# A nanobody against a YCII-related protein, side chain by side chain

The surface this nanobody covers is mostly helical, with leucines, alanines and a proline set among charged side chains and a proline-containing loop alongside. It belongs to a YCII-related domain-containing protein from Pleosporomycetidae.

Target sequence: MASTSAAPLQEWLVIVPDHSGVLHKRLAARPKHLEGLKADRDDMWLWGGAMLEEPIKEGDTNPPKMAGSACLIGAKTREEVVEKLKNDVYVKEGVWNLDEVKIIPFKSALRKAL

Starting nanobody: EVQLVESGGGLVQPGRSLTLSCAASGFTVKNAMMGWYRQAPGKQRELVAAIYKDWPVYIDSVRGRFTISRDNAKNSIYLQMNSLRPEDTALYYCARGAPYGPDFEAGNYWGQGTQVTVSS

All structures and binding outcomes here are computed, and none is measured. Residues are numbered sequentially along each chain, with no antibody numbering scheme. Mutations are always in the binder, and each variant is built on and compared with the best design so far.

## CDR3 at the target's helix and loop

Q: Is it true that F104Y would leave binding unaffected?

A: No, predicted binding drops sharply. The binder's F104 rests against target L34, L37 and K38, and the tyrosine version has no reliable modelled pose. The added hydroxyl may be hard to accommodate among leucines and the carbon stem of a lysine.

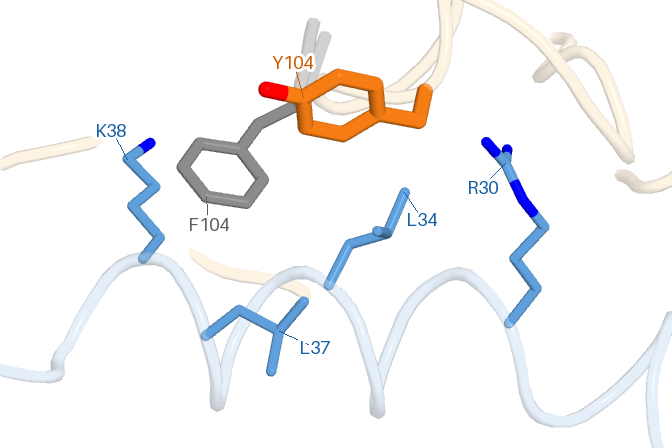
F104Y is overlaid on the earlier pose near target L34, L37 and K38, with the old side chain gray, the new one orange and target residues blue. Dashes in these pictures mark polar contacts in a single prediction; the text follows the consensus of the predictions, so the two can differ.

Q: Would P99D make a stronger or a weaker binder?

A: Much weaker, by prediction. The binder's P99 lies against target P64, and with aspartate the complex cannot be placed confidently. A carboxylate probably pays a price for giving up water beside a nonpolar ring.

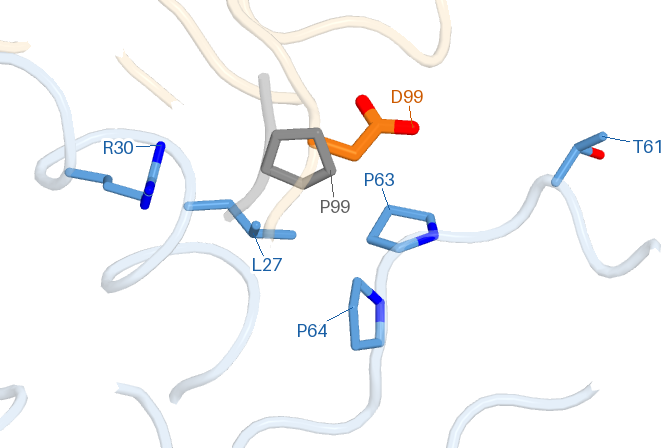
P99D is overlaid on the earlier pose near target L27, R30, P63 and P64.

Q: Does binding go down after F104G?

A: Yes, it is predicted to fall steeply. Glycine removes the ring that meets target L34, L37 and K38, and no dependable pose emerges. Lost packing and a floppier CDR3 could both contribute, so F104 stays.

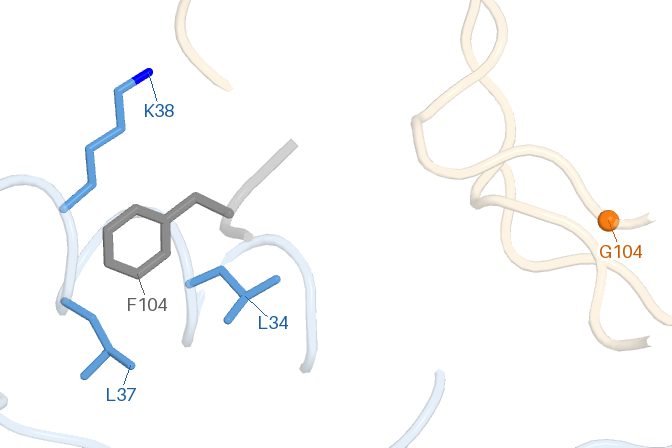
F104G is shown on the earlier pose beside target L34, L37 and K38.

## Tyrosines in CDR2 and CDR3

Q: Compared with the best design so far, does Y52W improve binding?

A: No, computed binding declines. The binder's Y52 fits against target H24, L27 and A28, while the placement of the tryptophan variant is uncertain. The larger ring system keeps aromatic character but may be too bulky here.

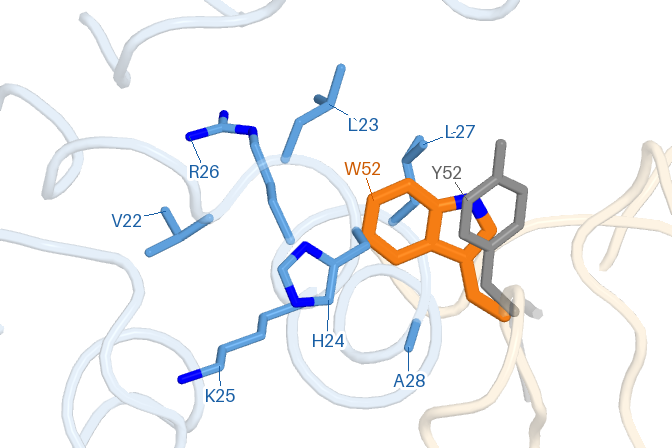
Y52W is overlaid on the earlier pose near target H24, L27 and A28.

Q: Should Y52M go into an affinity-maturation round?

A: No, it is expected to undermine binding badly. There is no trustworthy pose to inspect, but a flexible methionine seems a poor substitute for a flat ring against target H24, L27 and A28.

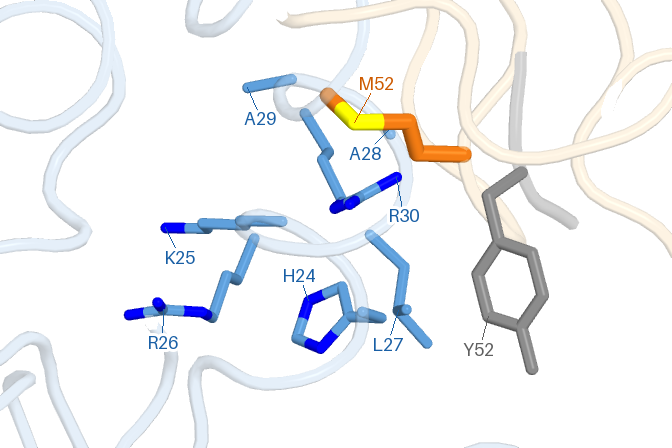
Y52M is shown on the earlier pose along target residues H24 to R30.

Q: Would binding be unaffected by Y100A?

A: No, predicted binding drops. The binder's Y100 covers target I56 and P64, which a methyl group is unlikely to span, although the variant's pose is unresolved. The starting nanobody remains the best design so far.

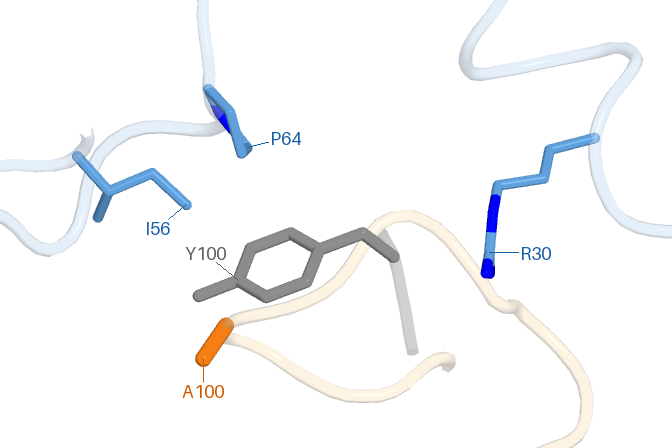
Y100A is overlaid on the earlier pose near target R30, I56 and P64.

## Along the helix face

Q: With M33L, is the binder stronger or weaker?

A: Stronger in the prediction, and M33L is carried forward. In CDR1, methionine touches target L27 and R30, whereas leucine settles against P31. The binder's P99 also picks up target P63. A branched, less flexible side chain may seat more neatly on this helix.

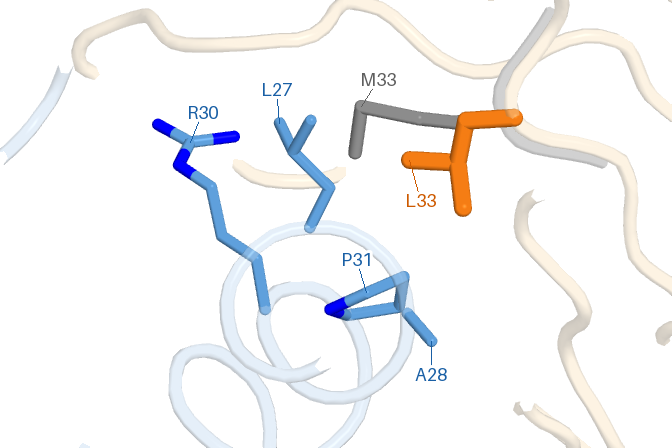
M33L is shown with target L27, A28, R30 and P31.

Q: Does Y52T+E105V lower binding?

A: Yes, modelled binding falls a long way, leaving no reliable pose. Threonine gives up the ring against target H24, L27 and A28, while valine removes a negative charge near target E35. Easing that repulsion could help in principle, and the other results at position 52 make threonine the suspect, but neither mutation is tested alone.

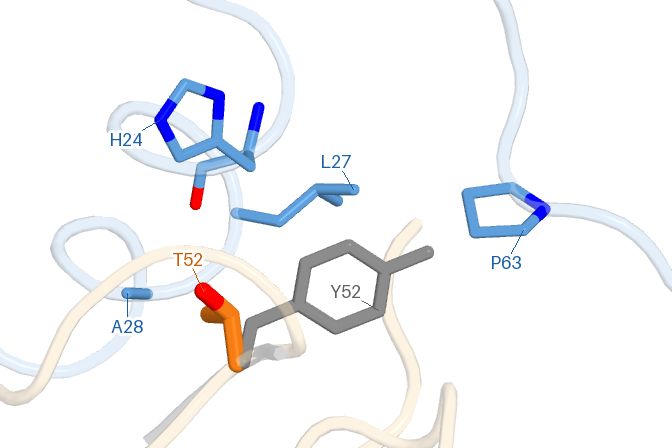
Y52T is overlaid on the earlier pose near target H24, L27, A28 and P63.

Q: Does W55Y bind better than the best design so far?

A: Yes, predicted binding improves, and W55Y is kept alongside M33L. Both rings lie against target H24, K25 and A28 and donate a hydrogen bond to E93. Tyrosine also packs against E93 in this model, suggesting that its shape better combines the helix contact with the polar one.

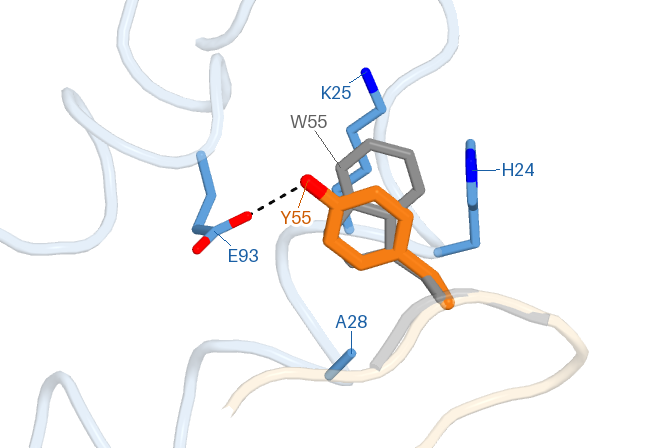
W55Y is shown with target H24, K25, A28 and E93.

## The proline loop and the CDR2 patch

Q: Does P99W belong in an affinity-maturation round?

A: It is optional, since computed binding is about the same, and proline stays. The binder's P99 touches target P63. Tryptophan extends to L27, N62 and P64 as well and hydrogen-bonds to the backbone of T61. These added contacts do not explain the level result, though losing proline's rigidity might offset them.

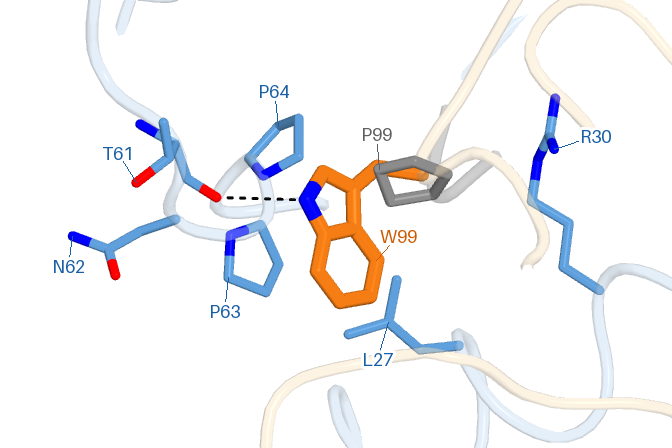
P99W is shown with target L27 and the loop from T61 to P64.

Q: Is it true that Y55N makes no difference to binding?

A: No, predicted binding drops heavily. Asparagine only grazes target H24, K25 and A28 and loses tyrosine's packing and hydrogen bond with E93. The binder's V57 also loses contact with that glutamate, and its E105 comes near the like-charged target E35. A short polar group apparently cannot do the ring's job.

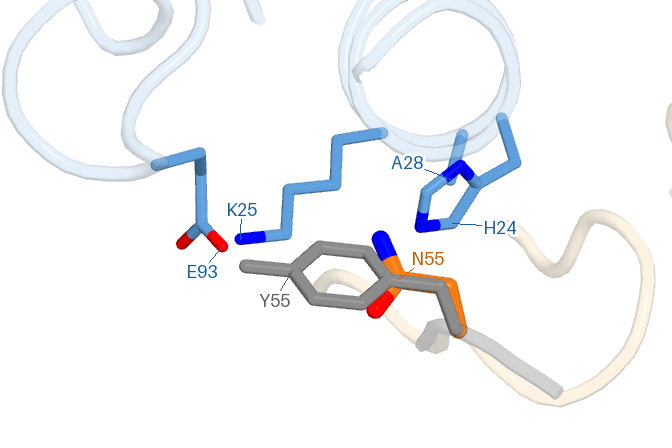
Y55N is shown beside target H24, K25, A28 and E93.

Q: Would L33V+Y52M give a stronger or a weaker binder?

A: Far weaker, according to the model. The pair alters the binder's contacts with target P31 and with H24, L27 and A28, and no convincing pose results. Y52M already fares very poorly alone, so this says little about valine at position 33.

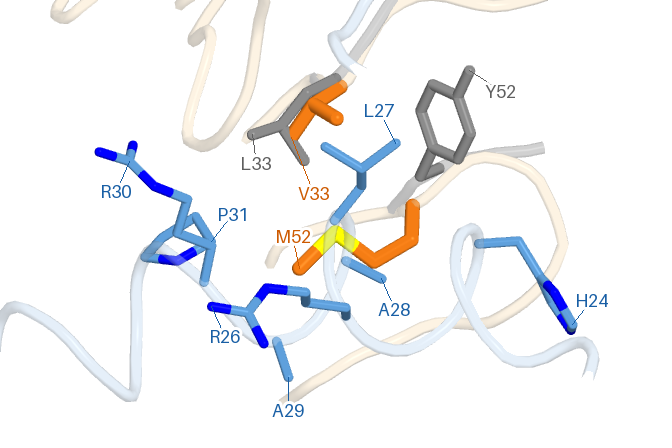
L33V+Y52M is overlaid on the earlier pose near target H24, L27, A28 and P31.

Q: After Y55F, does binding go down?

A: Yes, it goes down in the prediction. Phenylalanine keeps the packing against target H24, K25, A28 and E93 but has no hydroxyl to bond with E93. Because only that group differs, the comparison suggests that the hydrogen bond is useful. Y55 stays.

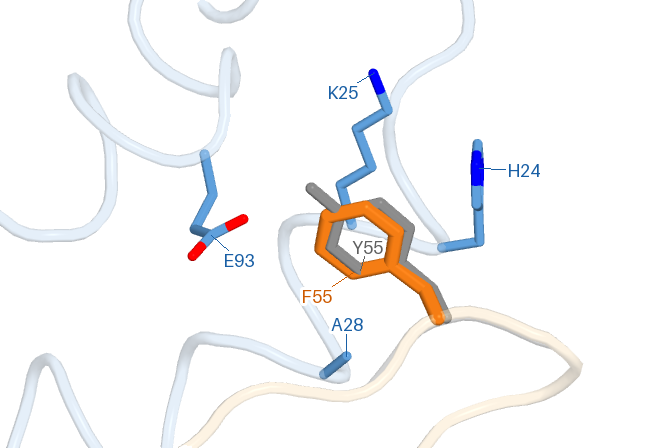
Y55F is shown among target H24, K25, A28 and E93.

## CDR3 and CDR2 around the helix

Q: Against the best design so far, does G97I+P99Y improve binding?

A: Yes, modelled binding improves, and both mutations are carried forward. The binder's G97 has no consistent target contact, whereas isoleucine reaches target P31. Tyrosine keeps proline's contact with target P63 and adds L27, N62 and P64. Elsewhere, binder L33 gains target L27, binder E105 approaches the like-charged target E35, and binder G101 loses a backbone hydrogen bond to target R30. Broader packing plausibly outweighs those costs, but neither mutation can be credited separately.

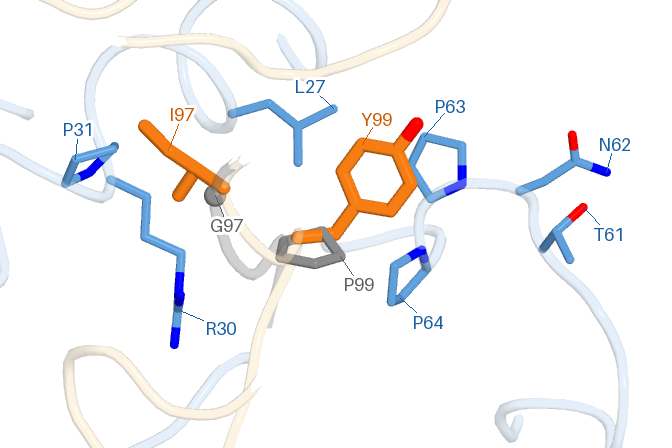
G97I+P99Y is shown with target L27, P31, N62, P63 and P64.

Q: Should Y55A be included in affinity maturation?

A: No, it is predicted to weaken binding. Alanine merely brushes target A28, giving up H24, K25 and the hydrogen bond to E93. Binder V57 also loses target K32. Some resettling may soften the loss, as binder A50 meets target P31 and binder L47 gains a backbone hydrogen bond with target E35.

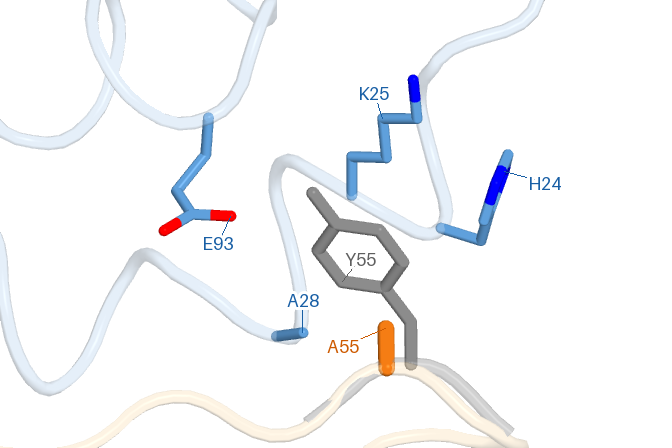
Y55A is shown near target H24, K25, A28 and E93.

Q: Would Y99F leave binding unaffected?

A: Yes, predicted binding is essentially unchanged, and Y99 is retained. Phenylalanine keeps target L27 and P63 but lets go of N62 and P64, while binder E105 gains a salt bridge to target K38. The hydroxyl seems dispensable here, in contrast to the one at binder position 55.

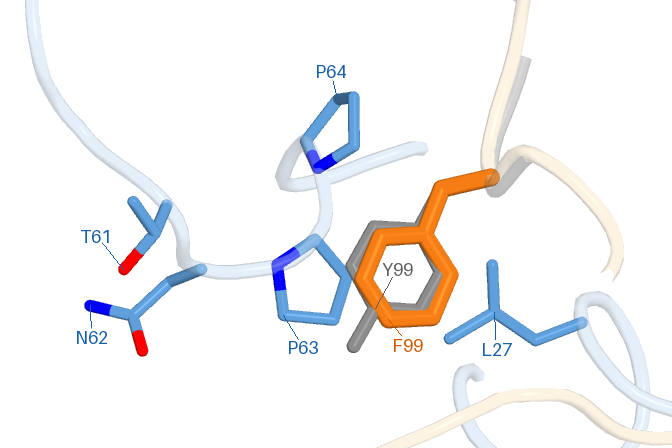
Y99F is shown with target L27, N62, P63 and P64.

## The whole interface

The best design overall is M33L+W55Y+G97I+P99Y. It is predicted to bind far better than the starting nanobody, with a confidently modelled interface.

Final nanobody: EVQLVESGGGLVQPGRSLTLSCAASGFTVKNALMGWYRQAPGKQRELVAAIYKDYPVYIDSVRGRFTISRDNAKNSIYLQMNSLRPEDTALYYCARIAYYGPDFEAGNYWGQGTQVTVSS

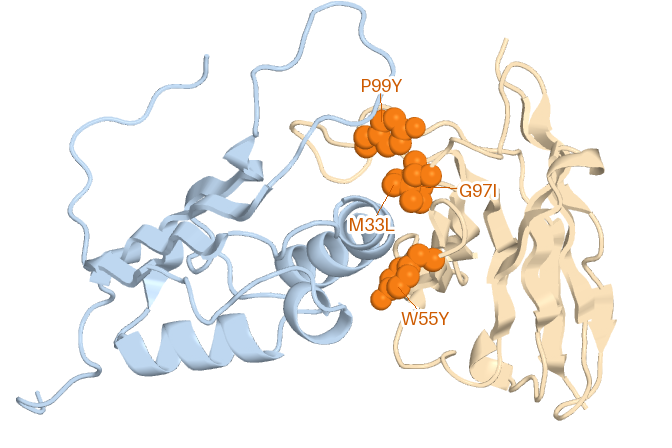
The final complex is shown with the target pale blue, the binder pale orange and the side chains that differ from the start as orange spheres.

The predictions favor a binder that lays aromatic rings along the target's helix and neighboring loop. Binder Y52 covers target H24, L27 and A28, binder F104 covers L34, L37 and K38, and binder Y100 covers I56 and P64. At binder position 55, tyrosine does best of the residues tried, apparently because it offers both a well-sized ring and a hydrogen bond to target E93.

Around target P31, the models favor branched nonpolar side chains: leucine at binder position 33 and isoleucine at 97, the latter tested only alongside an aromatic residue at 99. In that setting, tyrosine and phenylalanine serve about equally at 99. The binder's framework D60 also forms salt bridges with target K32 and K92, though no variant tests their value.

The predictions argue against aspartate at binder position 99, tryptophan at 52, an added hydroxyl at 104 or a missing one at 55. Most consistently, they disfavor removing the rings at 52, 55, 100 and 104.